# Substitutions in a nanobody against a DUF6876 protein

The starting design was a 114-residue nanobody modelled against a DUF6876 domain-containing protein from Aetokthonos hydrillicola. All structures and outcomes here were computed rather than measured, so they only predict binding.

Target sequence: MSGAQEKKLKGMKMKLSDKASNLLLELRNFTGSETLFYIPPFKTFNYTEGVRYLAQEAGAYWLIQLIAGFQKDKRLKAKWEILLDFQLWKLTVNEDKTAVLCCEDGNYNVILSHKIEYTNFPLSEIELFCENQVLLLPTEH

Starting design: QVQLQESGGGLVQAGGSLRLSCAASGSISGFYEMGWYRQAPGKQREFVAISHGKDTVEAGSVKGRFTISRDNAKNTVYLQMNSLEPEDTAVYYCNVKDRFRSYWGQGTQVTVSA

A model of the two together, with the target as the first chain:
């Protein structure tokens, strides 16, 4: 790889990081939510203004749908009294664009881990809270 | 509980360099985000740089001059500050976040003389 190719790759990385950088910085401005949204067909699962912003800017409505679908998963239902009150969802994106979506309780116990074959999610990781079937950013808690 | 120990501030001439360090200690399972903010007299605290997961972001006003890095084994975040300008004069604050809480250092003064 020549120096010209290396310089070109560095320029491409800065372009890709600018949008992701803005997303990461703007997420922290969401400290609460006046409005809750739902995503069909999940009528009893809602998300906040901050989560909506994340989904819009990251192209990540699929993440909301996936988490909503997991609300009926046997592993969550087995501990539903605790997990209805609080779930932590962590998406970790690997360099090869594979990812893992993990659900934990509030005590660092892993409830489930789901492999994602491909995502262009723009951040290397994100954590979301789910409380009483409302998905929210930690800053909105 | 988490305690933050900041170091590396001081007085430097314009064009000089400083390296800030902030070591976090206590009962922690790791931080998803560590970062630096600054506050000049009479101004609001402003973002300087953050490390979030594997991603880093530096503010546009310090682009190319400041570099954030972290050592997860030491729970320590660094800010390498090069080509310092008088406008960089401020109290620099370390911020770290675990899943539930945000922790702030007491700040370290950086003064850049003309």
């Amino acid at each position: 790889m020549s120096g010209a190719q290396e310089k070109k790759l560095k320029g491409m990385k800065m372009k890709l990081s600018d949008k992701a950088s803005n997303l990461l910085l703007e997420l922290r401005n969401f400290t609460g939510s006046e409005t809750l949204f739902y995503i069909p067909p999940f009528k009893t699962f809602n998300y906040t203004e901050g989560v909506r912003y994340l989904a819009q800017e990251a192209g990540a409505y699929w993440l909301i749908q996936l988490i909503a679908g997991f609300q009926k998963d046997k592993r969550l239902k087995a501990k539903w009294e605790i997990l209805l009150d609080f779930q932590l969802w962590k998406l970790t994106v690997n360099e090869d664009k594979t990812a893992v979506l993990c659900c934990e309780d509030g005590n660092y116990n892993v409830i489930l881990s789901h492999k994602i074959e491909y995502t262009n999610f723009p951040l290397s990781e994100i954590e979301l809270f789910c409380e009483n079937q409302v998905l929210l950013l930690p800053t909105e808690h | 509980q988490v305690q933050l120990q900041e170091s590396g501030g001081g007085l430097v001439q314009a064009g000089g360099s400083l390296r800030l360090s902030c070591a976090a200690s206590g009962s922690i399972s790791g931080f998803y985000e560590m970062g630096w903010y600054r506050q000049a007299p009479g101004k609001q605290r402003e973002f300087v740089a953050i490390s979030h997961g594997k991603d880093t972001v530096e503010a546009g006003s310090v682009k190319g001059r400041f570099t954030i890095s972290r050592d997860n084994a030491k729970n320590t975040v660094y800010l390498q500050m090069n080509s310092l300008e008088p406008e960089d004069t401020a109290v620099y604050y370390c911020n770290v976040k675990d899943r539930f809480r945000s922790y702030w250092g007491q700040g370290t003064q950086v003064t850049v003389s003309a």

Numbering is sequential along each chain and follows no antibody scheme. The binder's CDR2 lay between a target helix (Ser21, Leu24, Leu25) and the loop around target Ser124. Binder Glu33 and Tyr37 made polar contacts with Arg28 on that helix, while CDR3 covered target Phe86, Leu88, Tyr108 and Phe129. Each trial was made from, and compared with, the best design so far, called the parent.

## Trial 1: Y32T + D55N

Binder Tyr32 grazed target Glu125 and Glu127, while Asp55 rested on target Leu123 and hydrogen-bonded to Ser124. Predicted binding hardly moved, and the parent stayed. Asn55 kept the hydrogen bonds, suggesting that they did not need a charge.

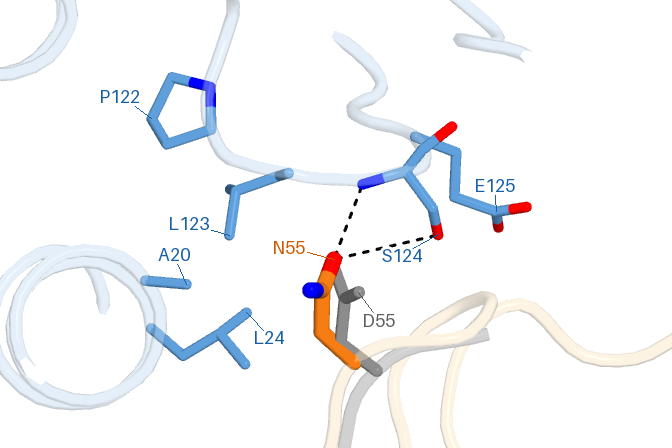
D55N near target Leu123 and Ser124, with the old side chain gray, the new one orange and target residues blue. Throughout, dashed lines are the polar contacts of just the one model drawn; the discussion ignores those that don't recur across predictions.

## Trial 2: I50Y + F100Y

Binder Ile50 touched target Leu24, and Phe100 lay against target Phe86 and Phe129. The pair brought a large predicted loss. Tyr50 reached target Arg28 and the Leu24 backbone, while Tyr100 lost Phe129. Added bulk or polarity at either site may have been responsible.

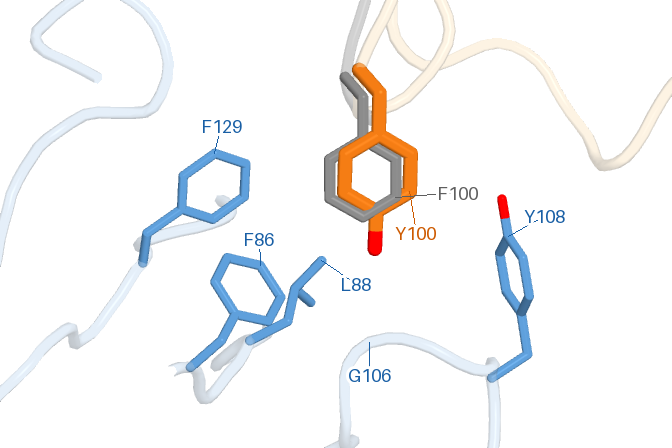
F100Y beside target Phe86 and Phe129.

## Trial 3: K54Q + R99M

Binder Lys54 held target Ser124 through its backbone. Arg99 lay on target Leu88 and Tyr108 and formed a salt bridge with Glu104. The prediction was essentially unchanged, so neither substitution was kept. Gln54 preserved the backbone bond, and Met99 added contact with target Phe86 and Phe129, perhaps offsetting the missing bridge.

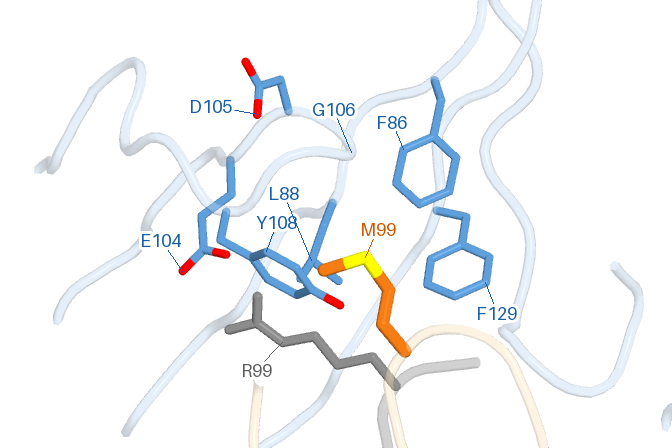
R99M among target Leu88, Glu104 and Tyr108.

## Trial 4: V57P

Binder Val57 sat against target Ser21 and Leu25. By the model, the variant was far less likely to bind. Pro57 traded Leu25 for Leu24, which binder Ile50 no longer touched. Proline's rigid ring and missing backbone NH may have distorted CDR2.

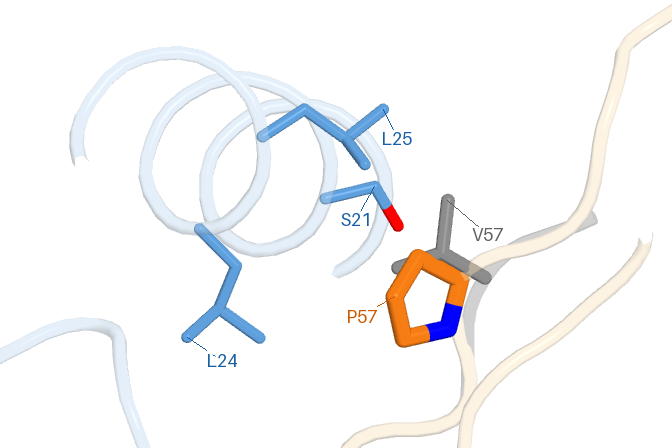
V57P against target Ser21, Leu24 and Leu25.

## Trial 5: K54R + R101N

Binder Lys54 contacted target Ser124, whereas Arg101 had no lasting partner. A predicted gain made this variant the parent. Arg54 kept Ser124 and added a hydrogen bond to the target Val93 backbone. Its longer reach may have helped, but neither substitution was tested alone.

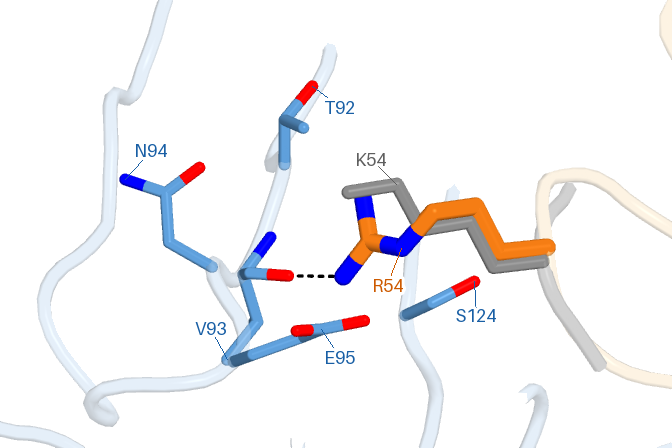
K54R near target Val93, Glu95 and Ser124.

## Trial 6: S29G + R54T

Binder Ser29 leaned on target Tyr108, and Arg54 spanned target Val93 and Ser124. The variant was about as likely to bind, by the model, and the parent remained. Gly29 only brushed Tyr108. Thr54 lost Val93 but made another hydrogen bond to Ser124, which possibly compensated.

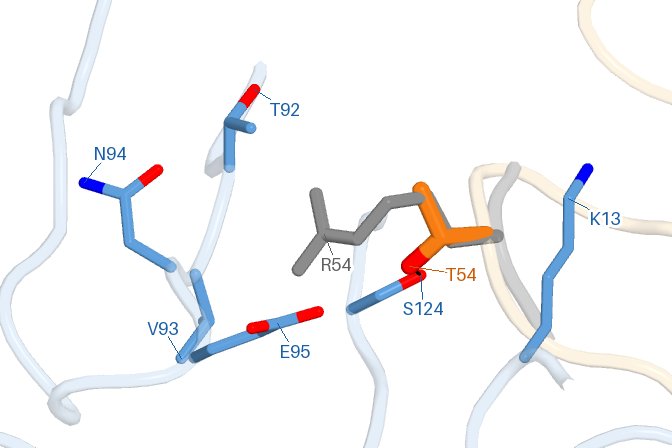
R54T near target Val93 and Ser124.

## Trial 7: Y32V + R54Y

Binder Tyr32 skimmed target Glu125, Glu127 and Pro138, while Arg54 bonded to target Val93 and Ser124. The result was a predicted loss. Tyr54 kept both bonds and Val32 stayed peripheral, though binder Val57 slipped off target Leu25. The contacts offered no clear explanation.

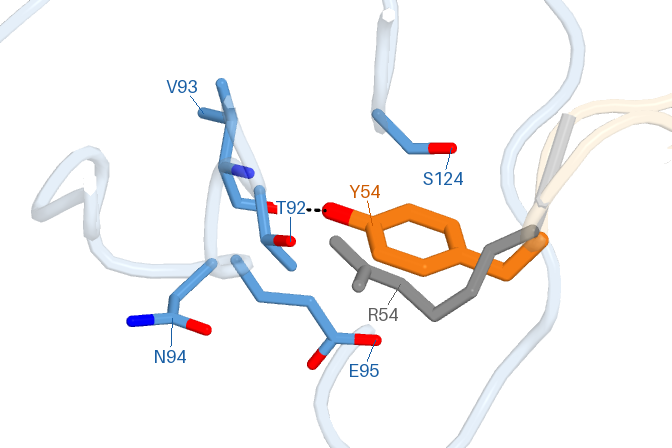
R54Y beside target Val93, Glu95 and Ser124.

## Trial 8: R54F + V57I

Binder Arg54 linked target Val93 and Ser124, and Val57 met target Ser21 and Leu25. A large predicted loss followed. Phe54 lost the Val93 bond, Ile57 extended to target Leu16, and binder Ile50 left target Leu24. Crowding at the helix could have contributed, as could the aromatic ring.

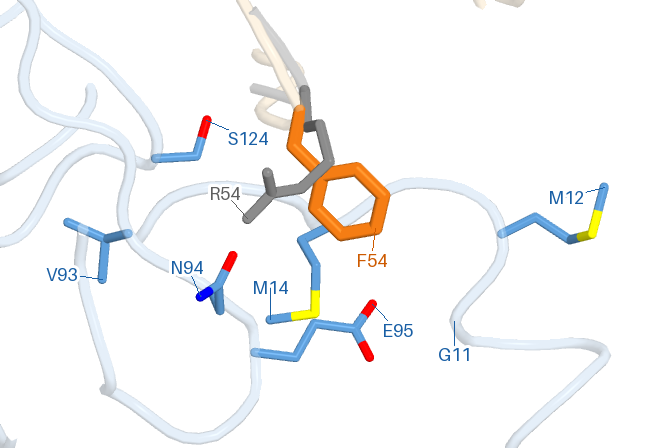
R54F with target Met12, Val93 and Ser124.

## Trial 9: Y32F + R54Y

Binder Tyr32 had only glancing contacts, and Arg54 held target Val93 and Ser124. The model made this pair less likely to bind. Phe32 settled on target Glu127, while Tyr54 lacked the Val93 bond. Every variant with an aromatic residue at 54 had now lost ground, hinting at a poor fit, although each carried a second substitution.

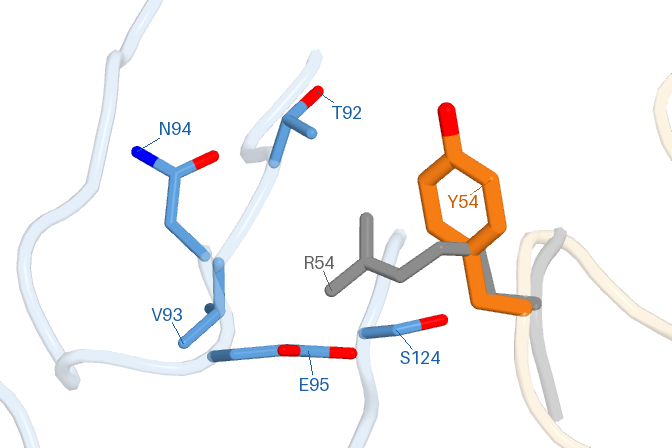
R54Y near target Val93, Asn94 and Ser124.

## Trial 10: D55A + T56R

Binder Asp55 hydrogen-bonded to the backbone and side chain of target Ser124, while Thr56 grazed target Lys15 and Leu16. The predicted loss was large. The binder could not be placed reliably, leaving its new contacts unknown. Alanine cannot make aspartate's side-chain bonds, a plausible cause, but the bulky Arg56 may also have interfered.

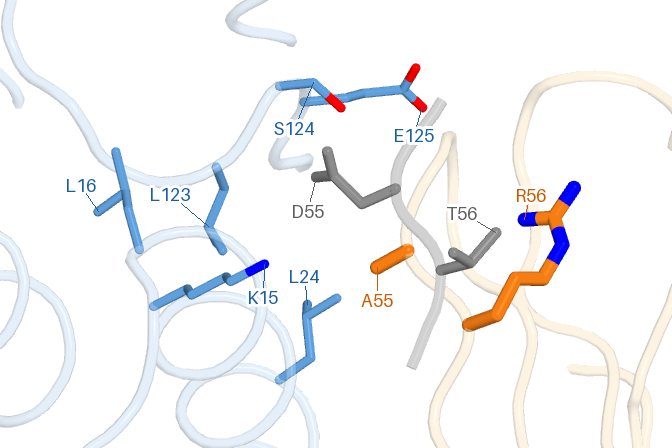
D55A + T56R with target Lys15, Leu16 and Ser124.

## Trial 11: I28V + Y32F

Binder Ile28 touched target Tyr108, and Tyr32 brushed target Glu125, Glu127 and Pro138. There was no clear predicted gain or loss, and the parent was retained. Val28 lost its contact and Phe32 stayed marginal, so neither the Ile28 contact nor the hydroxyl seemed important in this parent.

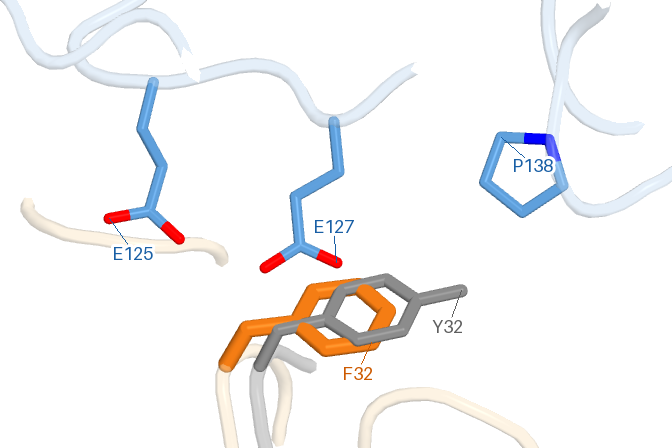
Y32F near target Glu125, Glu127 and Pro138.

## Trial 12: G53R

Binder Gly53 lay just within reach of target Ser124 and Glu125. Arginine there produced a large predicted loss. It formed salt bridges with target Glu125 and Glu127, but binder Arg54 lost its own backbone's bond to Ser124, and Asp55 left target Leu123. The loop probably needed glycine's small size or flexibility.

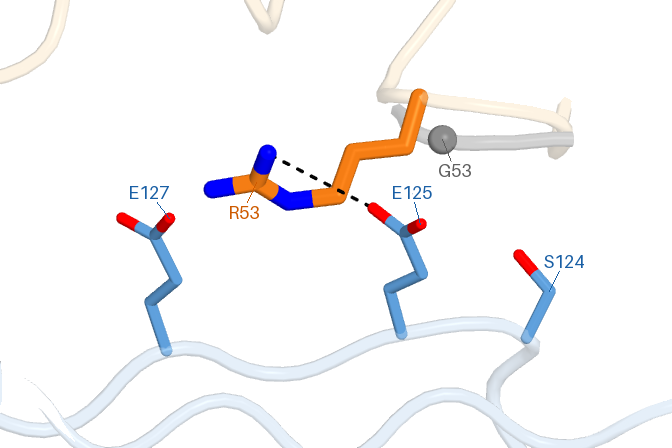
G53R beside target Ser124, Glu125 and Glu127.

## Trial 13: V57M + R99F

Binder Val57 rested on target Ser21 and Leu25. Arg99 paired with target Glu104 and touched Leu88, Tyr108 and Phe129. Binding became far less likely, by the model. Met57 kept the same partners, while Phe99 retained Leu88 and exchanged the rest for Glu127. Either those losses or the longer side chain at 57 could have been to blame.

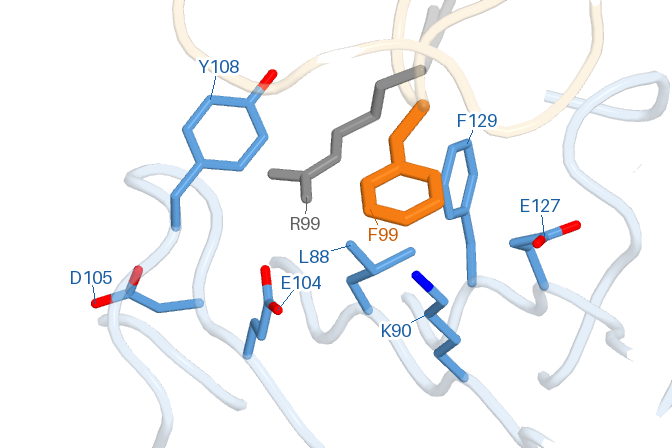
R99F among target Leu88, Glu104 and Glu127.

## Trial 14: V57A + D98Q

Binder Val57 contacted target Ser21 and Leu25, and Asp98 had no stable contact. The pair gave a predicted gain and was carried forward. Ala57 added target Leu24, binder Tyr37 and Phe47 engaged target Arg28, and Gln98 grazed target Tyr108. A smaller residue may have let the helix sit closer, though removing the Asp98 charge could also have helped.

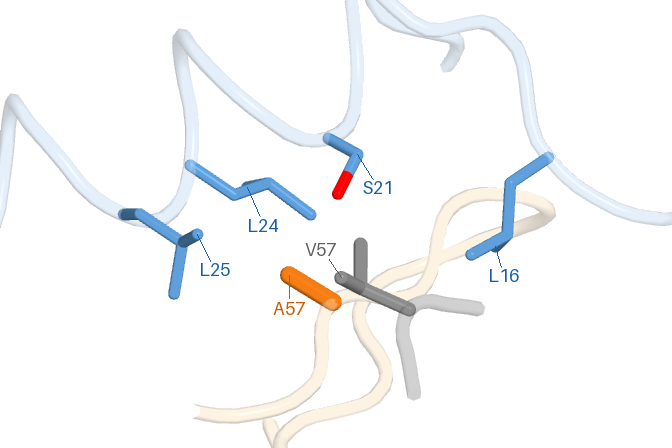
V57A against target Ser21, Leu24 and Leu25.

## Trial 15: A57N + E58Y

Binder Ala57 nestled among target Ser21, Leu24 and Leu25, and Glu58 skimmed Leu25. This trial ended in a large predicted loss. Asn57 bonded to the Ser21 backbone but lost Leu24, Tyr58 found no steady partner, and binder Phe47 left target Arg28. This fitted a preference for a small nonpolar residue at 57, without isolating it.

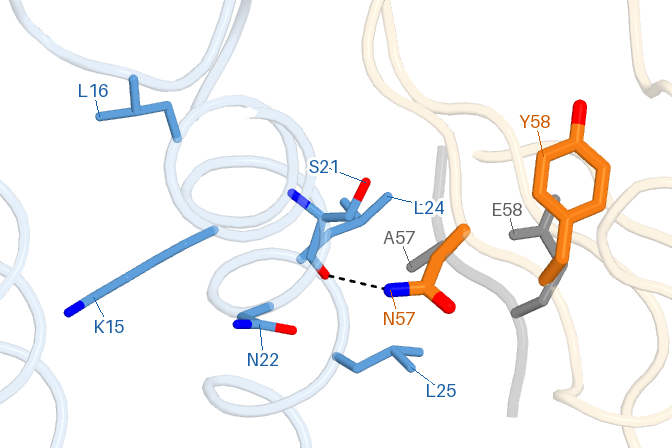
A57N + E58Y near target Ser21, Leu24 and Leu25.

## Trial 16: H52V

In this parent, binder His52 hydrogen-bonded to target Glu125 and Glu127. With valine the design was more likely to bind, by the model, and became the parent. Val52 met target Leu24, while binder Tyr32 gained contact with target Glu125 and Ile126 and bonded to the Glu127 backbone. Valine probably suited the leucine while making room for Tyr32.

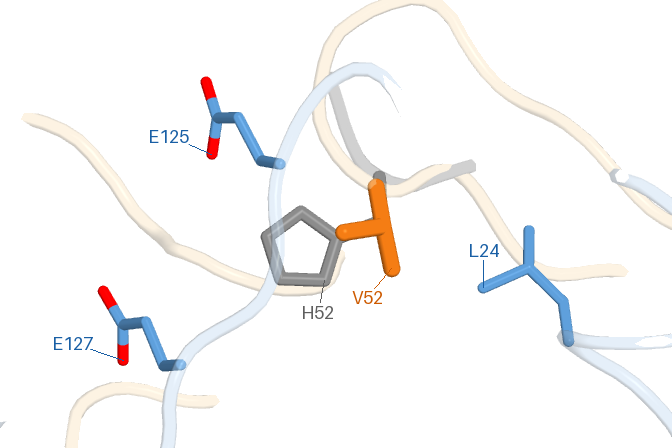
H52V with target Leu24, Glu125 and Glu127.

## Trial 17: D55F + F100Y

Binder Asp55 held target Leu123 and Ser124, and Phe100 lay against target Phe86, Phe129 and His141. Together the substitutions caused a large predicted loss. No dependable placement emerged, so contacts could not explain it. Phenylalanine's side chain cannot hydrogen-bond to Ser124, and the Tyr100 hydroxyl may have suited its aromatic neighbors poorly.

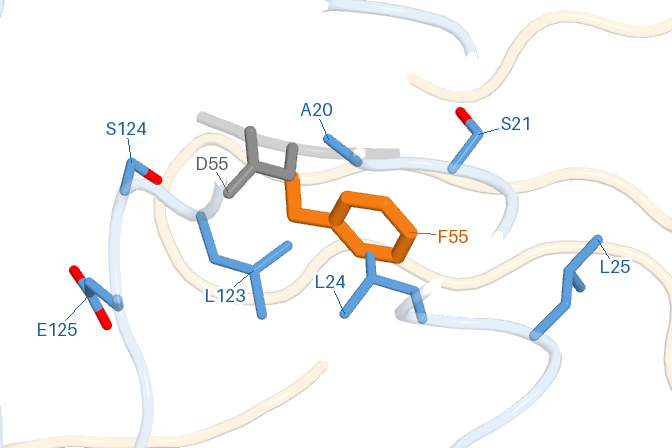
D55F laid onto the parent's pose, near target Leu123 and Ser124.

## Trial 18: R99V + F100N

Binder Arg99 touched target Leu88 and Tyr108, paired with Glu104 and bonded to the Asp105 and Gly106 backbones. Binder Phe100 covered the neighboring aromatic patch. The variant was far less likely to bind, by the model. Val99 made only nonpolar contacts and Asn100 made none that lasted, which likely loosened CDR3.

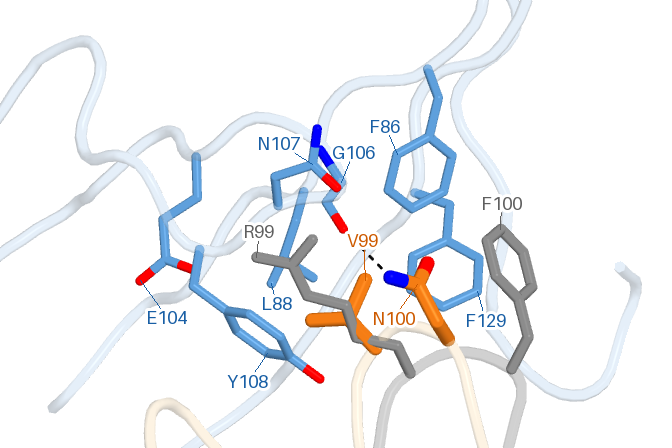
R99V + F100N near target Phe86, Glu104 and Phe129.

## The final design and what the target wants

The best design came from trial 16 and carried H52V + K54R + V57A + D98Q + R101N, a large predicted gain over the start with a confidently modelled interface.

Final sequence: QVQLQESGGGLVQAGGSLRLSCAASGSISGFYEMGWYRQAPGKQREFVAISVGRDTAEAGSVKGRFTISRDNAKNTVYLQMNSLEPEDTAVYYCNVKQRFNSYWGQGTQVTVSA

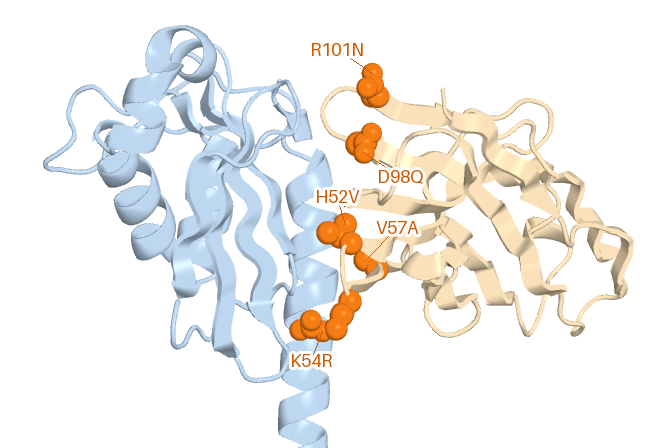
The final complex, with the target pale blue, the binder pale orange and side chains changed from the start as orange spheres.

The predictions favored small nonpolar binder residues against the target helix around Leu24: valine at 52, the only gain traced to a single substitution, and probably alanine at 57. Beside target Ser124 they favored glycine at 53 and a short hydrogen-bonding side chain, aspartate or asparagine, at 55. Position 54 accepted several polar residues, with arginine reaching target Val93 and Glu95.

In CDR3, the predictions favored a long, flexible side chain at 99, arginine or methionine, across target Leu88 and Tyr108, and phenylalanine at 100 against target Phe86 and Phe129. Binder Tyr32 lined the target strand from Glu125 to Glu127. Binder Glu33, Tyr37 and Phe47 surrounded target Arg28 but were never varied.

The model argued most directly against proline at 57 and arginine at 53, despite the latter's new salt bridges. Paired substitutions also cautioned against aromatics at 54 or 99, nonpolar residues at 55, larger or polar residues at 57, and replacing Phe100.